Q: The target is large ribosomal subunit protein uL29 from a Desulfobacteraceae bacterium: MKPSEVRNLSLQEMEQKRGELREELFNLHFQHGAGQLENTARLKQLKRDVARVETILGETRLSKQQKSETE

The starting nanobody, numbered sequentially, is: QVQLVESGGGSVQAGGSLRLSCAASGSTLSDYAVGWFRQAPGKEREGVAALLASDGFTYYANSVKGRFTVSLDNAKNTVYLQMNSLKPEDTALYYCAADRTLFDPSVPTGFEFYWGQGTQVTVSA

The two are predicted to dock like this:
Amino acid sequence: MKPSEVRNLSLQEMEQKRGELREELFNLHFQHGAGQLENTARLKQLKRDVARVETILGETRLSKQQKSETE
Amino acid sequence: QVQLVESGGGSVQAGGSLRLSCAASGSTLSDYAVGWFRQAPGKEREGVAALLASDGFTYYANSVKGRFTVSLDNAKNTVYLQMNSLKPEDTALYYCAADRTLFDPSVPTGFEFYWGQGTQVTVSA
Repeated sequence: MKPSEVRNLSLQEMEQKRGELREELFNLHFQHGAGQLENTARLKQLKRDVARVETILGETRLSKQQKSETE
Repeated sequence: QVQLVESGGGSVQAGGSLRLSCAASGSTLSDYAVGWFRQAPGKEREGVAALLASDGFTYYANSVKGRFTVSLDNAKNTVYLQMNSLKPEDTALYYCAADRTLFDPSVPTGFEFYWGQGTQVTVSA
């Protein structure tokens, strides 16, 4: 999922997307077991997508906090 | 960091029930994604059931859905696997495993499981 796609979401939609990606990552993590991890490109992509959404969500929250303080 | 000890394995006839326990020390399991894995002789290890307490997620392999239930007792720092309607194909060495790196972006490949010693489950026809 591209950063621009995440930034177009509302805060509520970002939080929902975060939860969906975290659940998918959790399911795949245990579905394949330890011996299959190195061959799961989807697993790597999910870890990156979760990190991206969490980063942008944090940036969005900070931006709203700073705007509120300067207004 | 975390040490895991499985117990509750044994022999049972098909249709029977067992409850496995995974007691943890060194860290609280509520900080971990915790799961049960099994391995029969000559077969690859497979995931059976898992729990992520922080998000409220559970996972079950299709072969055990409706028969197995995973749960966590925070006060005892212990994860359980309730196994009902057991079948001979459930015969395996069952391992408890915990991982805290699932959402850590600094670990982009693979996972770092802490493993128990395993407990044997044998289901007779």

A: All structures and outcomes here are computed predictions, so real binding may differ.

Q: True or false: A33R with V34A would cost the binder some binding.

A: True, predicted binding falls sharply. Binder Ala33 sits against target Phe26 and Phe30, where a long, charged arginine probably fits poorly. Binder Val34 only grazes the target.

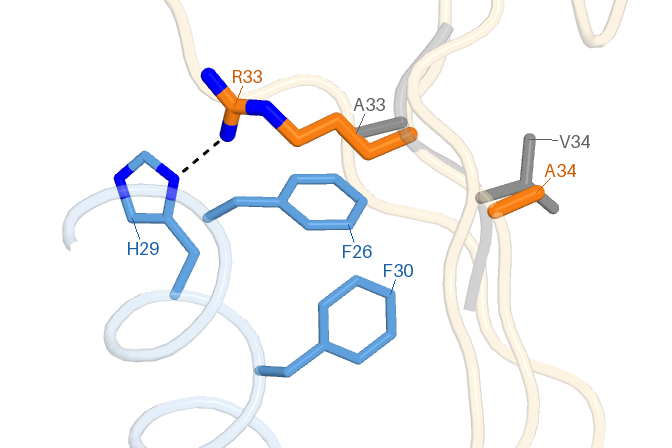
A33R and V34A near target Phe26, His29 and Phe30, with old side chains gray, new ones orange and target residues blue. Throughout, dashed lines are the polar contacts of just the one model drawn; some don't hold up in repeat predictions, and the text doesn't count them.

Q: Choose one label for L51A with L102S: beneficial, detrimental or neutral.

A: Detrimental, as modelled. Binder Leu51 is peripheral, but Leu102 nestles against target Leu25, Phe26 and His29. Small, polar serine would probably leave that patch poorly covered.

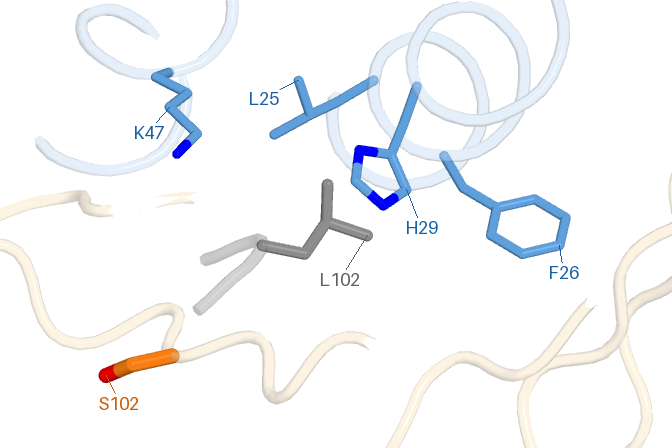
L102S overlaid on the parent pose, near target Leu25, Phe26 and His29.

Q: Explain what L52P, F57W and F111W do to binding.

A: They greatly impair predicted binding. Binder Leu52 and Phe57 both meet target Phe26, while binder Phe111 lies against target His29, Leu43 and Lys47. Proline may distort CDR2 and the tryptophans may crowd their sites, though the mutant's placement is uncertain.

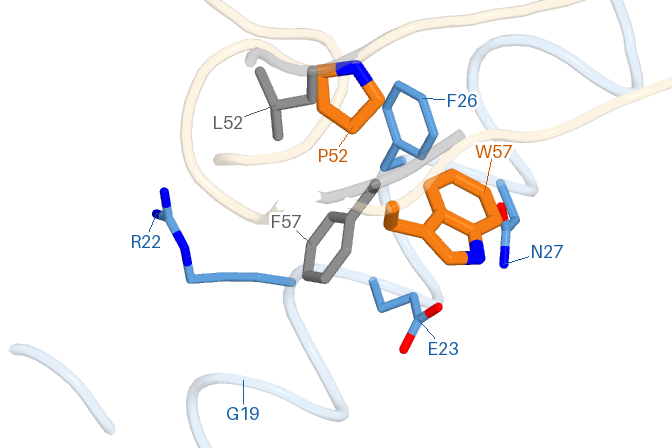
F57W and L52P overlaid on the parent pose, near target Arg22, Glu23 and Phe26.

Q: Would I regret ordering T58V with P108H?

A: Probably; computed binding gets worse. Binder Thr58 only brushes target Phe26 and Asn27, as binder Pro108 does target Lys44 and Lys47. These faint contacts don't explain the loss.

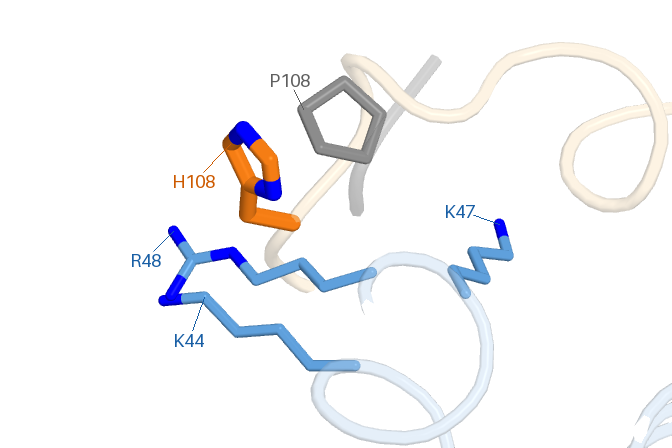
P108H near target Lys44, Lys47 and Arg48.

Q: What would you expect L52F with G110A to do to binding strength?

A: Probably weaken it. Binder Leu52 touches target Phe26, and the backbone of binder Gly110 hydrogen-bonds to target Lys47. Both swaps add bulk where room may be limited.

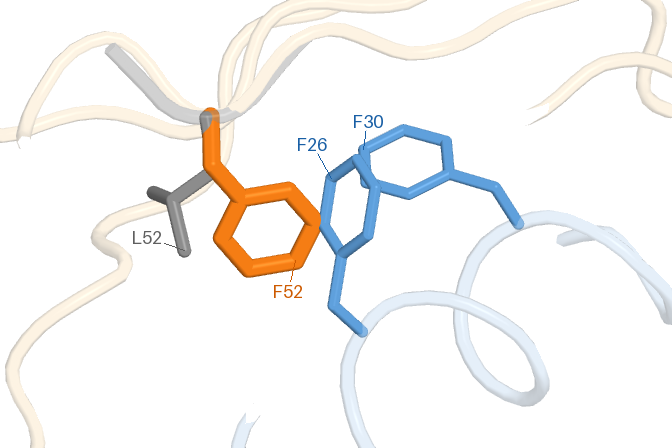
L52F overlaid on the parent pose, near target Phe26 and Phe30.

Q: Is the mutant with F57I and L102E likely to gain or lose affinity?

A: Likely to lose a lot. The binder's Phe57 ring spans target Arg22, Glu23 and Phe26, which isoleucine may cover less well. Glutamate would bring a charge up against hydrophobic target Leu25 and Phe26.

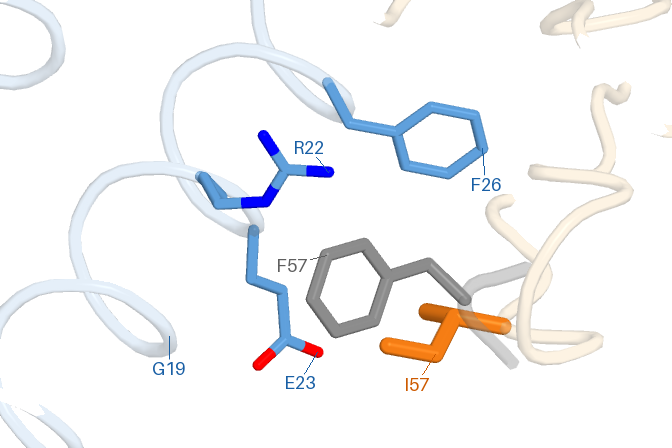
F57I overlaid on the parent pose, near target Arg22, Glu23 and Phe26.

Q: True or false: A50Q with F57R would cost some binding.

A: True, the predicted loss is large. Binder Ala50 tucks against target Phe26 and Phe30, perhaps too tightly for glutamine. F57R would replace an aromatic contact with a positive charge beside target Arg22.

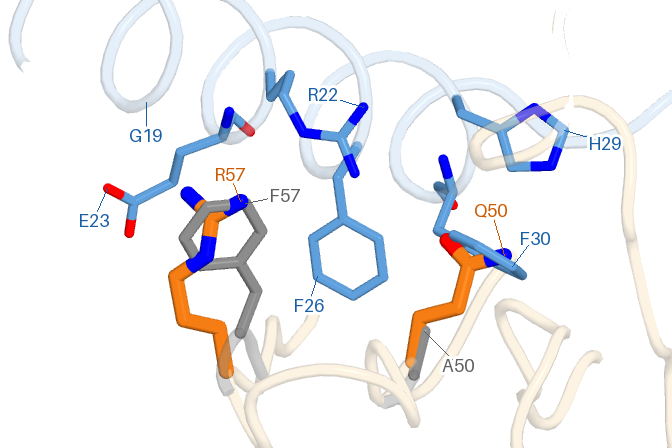
F57R and A50Q overlaid on the parent pose, near target Arg22, Phe26 and Phe30.

Q: Is D99Y with F113L beneficial, detrimental or neutral?

A: Strongly detrimental in the prediction. Both original residues contact target His29, and binder Phe113 also reaches target Phe30. Tyrosine may crowd the histidine, while leucine gives up an aromatic face.

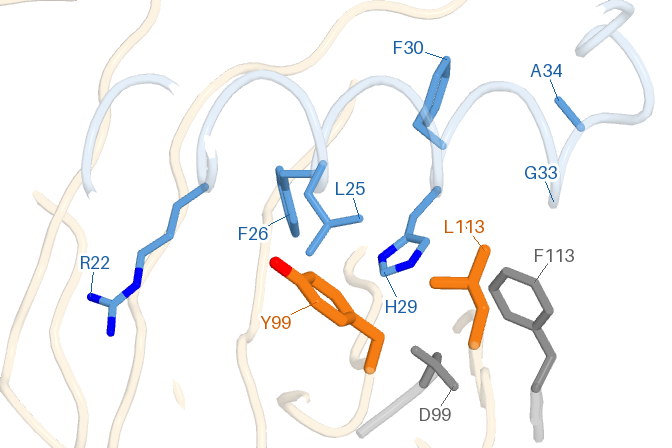
D99Y and F113L near target His29 and Phe30.

Q: Explain what F103L with G110S does to binding.

A: It impairs modelled binding. Binder Phe103 rests on target Arg22 and Leu25, where leucine offers less surface. Serine might disturb the backbone bond from binder Gly110 to target Lys47.

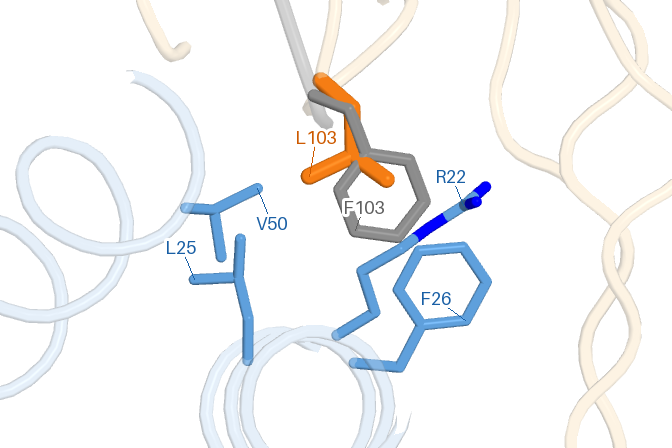
F103L near target Arg22 and Leu25.

Q: Is P105L with F113W something I'd regret ordering?

A: No, predicted binding improves greatly, and this becomes the parent sequence. Binder Pro105 hardly reaches target Ala51, whereas leucine lies against target Lys47 and Arg48. Tryptophan keeps the contact with target His29, trades Phe30 for Gly33, and hydrogen-bonds to His32, which phenylalanine's ring cannot do.

Elsewhere, binder Tyr59 gains a hydrogen bond to target Asn27, while binder Ala33 and Leu52 ease off target Phe26. Either swap could drive the gain.

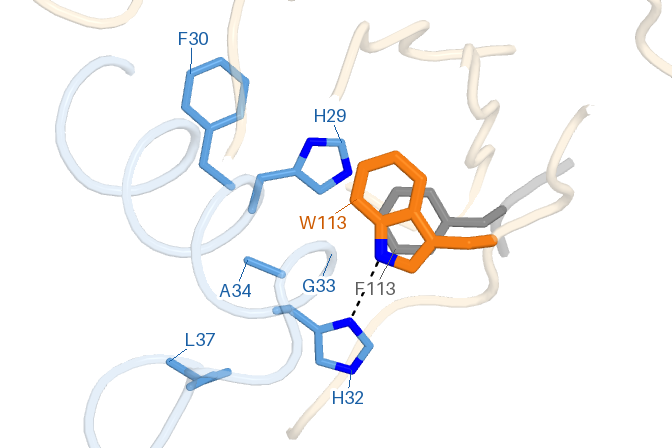
F113W near target His29, His32 and Gly33.

Q: What would you expect from D104T with F111M?

A: Probably much weaker binding. Binder Phe111 touches target His29, His32, Leu43 and Lys47, and methionine keeps only His32. Backbone bonds from binder positions 104 and 107 to target Lys47 also disappear, suggesting a loosened CDR3.

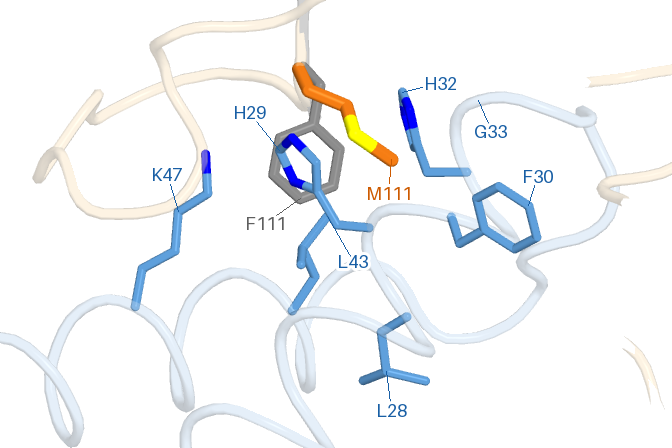
F111M near target His29, His32, Leu43 and Lys47.

Q: Assess whether D104P, P108L and G110S together gain or lose affinity.

A: They likely lose a great deal. The backbones of binder Asp104 and Gly110 bond to target Lys47, and that of binder Pro108 to target Lys44. Changing prolines and glycine may bend the loop out of that arrangement.

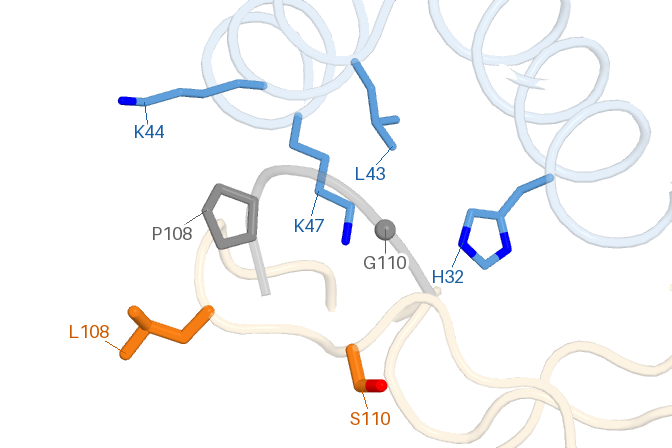
P108L and G110S overlaid on the parent pose, near target Lys44 and Lys47.

Q: True or false: Y59A, L102I and E112R would cost some binding.

A: False; predicted binding rises, and this is the new parent sequence. Binder Ala59 keeps touching target Phe26 and Phe30 but loses tyrosine's contacts with Glu23 and Asn27. Binder Ile102 preserves leucine's contacts, and position 112 makes no lasting contact either way. Binder Leu52 regains target Phe26 and binder Phe37 reaches target Ala34, so the surfaces may settle together better.

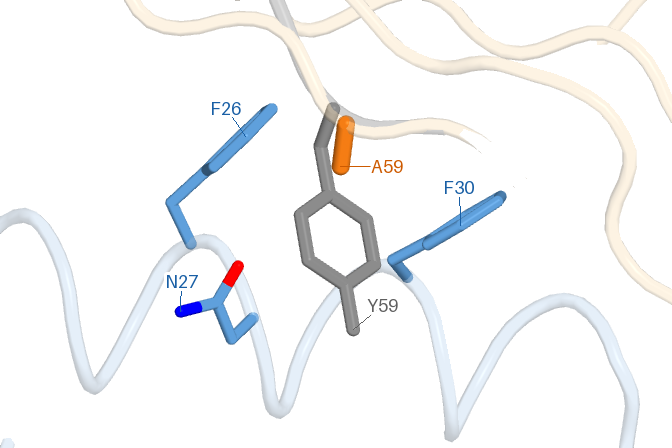
Y59A near target Phe26, Asn27 and Phe30, with the earlier binder overlaid on the mutant's pose.

Q: Choose a label for D55Y, T58A and D99N together.

A: Highly detrimental, as computed. D55Y removes the salt bridge to target Arg22, and D99N may alter the hydrogen bond to target His29. Binder Thr58 is marginal, so the lost acids are likelier causes, though no reliable arrangement emerges.

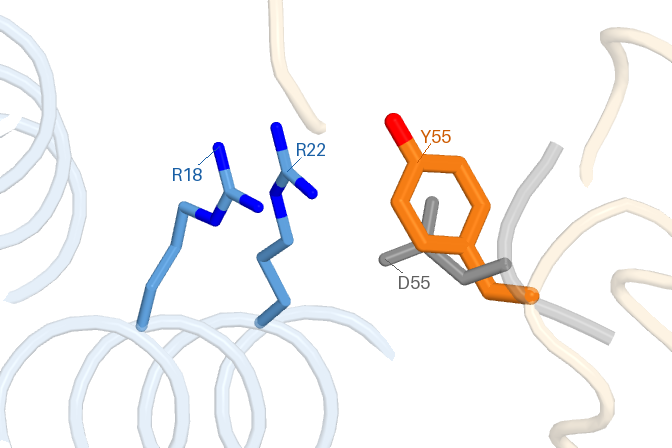
D55Y near target Arg18 and Arg22.

Q: Explain what T58V, F103S and F111Y do.

A: They severely impair predicted binding. Binder position 58 stays peripheral, but Ser103 lets go of target Arg22 and Leu25. Binder Tyr111 holds no stable contact, perhaps because its hydroxyl doesn't fit phenylalanine's site.

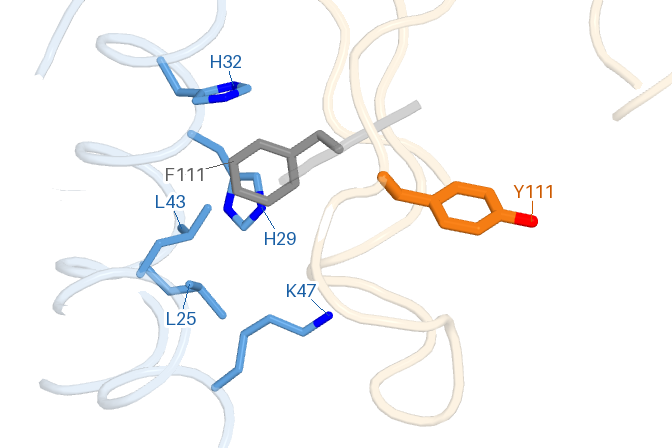
F111Y near target His29, His32, Leu43 and Lys47.

Q: Would I regret ordering T109P with G110Y?

A: Probably; modelled binding gets much worse. Binder Pro109 still meets target Lys44, but binder Tyr110 exchanges glycine's bond to target Lys47 for contact with Thr40. Binder Pro108 also releases target Lys44, suggesting a reshaped loop.

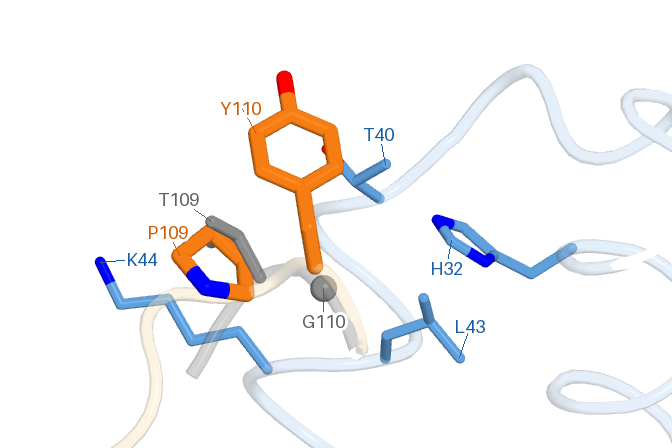
G110Y and T109P near target Thr40 and Lys44.

Q: What would you expect from L51N, D99E and F111T?

A: Probably far weaker binding. Threonine lacks the broad ring of binder Phe111, and glutamate may be too long to preserve binder Asp99's bond to target His29. Binder Leu51 only skims target Phe26.

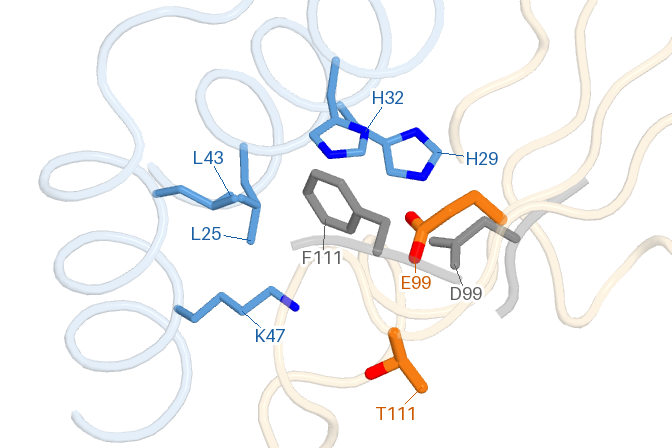
F111T and D99E overlaid on the parent pose, near target His29, Leu43 and Lys47.

Q: Is L105E with T109Y likely to gain or lose affinity?

A: Likely to gain, and it becomes the parent sequence. Binder Tyr109 keeps threonine's contact with target Lys44, adds a hydrogen bond to it and reaches Thr40. Binder Glu105 retains target Lys47 and Ala51 but loses Arg48; its charge may suit this basic stretch.

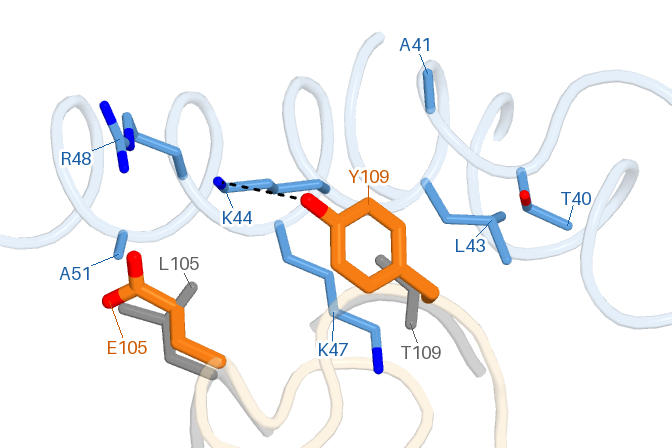
L105E and T109Y near target Thr40, Lys44, Lys47 and Ala51.

Q: Which design comes out best overall?

A: The one carrying Y59A, L102I, P105E, T109Y, E112R and F113W, predicted to bind far better than the start: QVQLVESGGGSVQAGGSLRLSCAASGSTLSDYAVGWFRQAPGKEREGVAALLASDGFTAYANSVKGRFTVSLDNAKNTVYLQMNSLKPEDTALYYCAADRTIFDESVPYGFRWYWGQGTQVTVSA

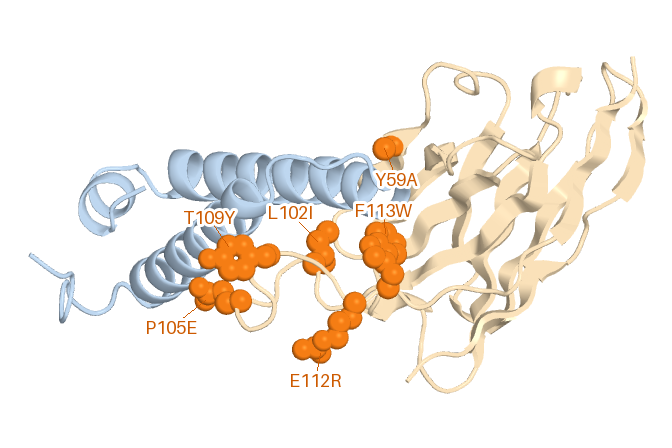
The final complex, with the target pale blue, the binder pale orange and side chains changed from the start as orange spheres.

Q: What does this target want from a binder?

A: Every mutant combines swaps, so individual preferences are inferred. Around target Leu25, Phe26 and Phe30, the predictions favor nonpolar binder residues: small alanines at 50 and 59, aliphatic Leu52 and Ile102, and phenylalanines at 57 and 103. Target Arg22 pairs with binder Asp55, while the target's His29 and His32 region suits binder Asp99, Phe111 and Trp113.

Along target Lys44 and Lys47, they favor a CDR3 that offers backbone hydrogen bonds, with Pro108 and Gly110 kept and tyrosine at 109. They disfavor bulky polar side chains at binder positions 33 and 50, polar ones at 102, and replacing Phe57, Asp99, Gly110 or Phe111, even with close relatives.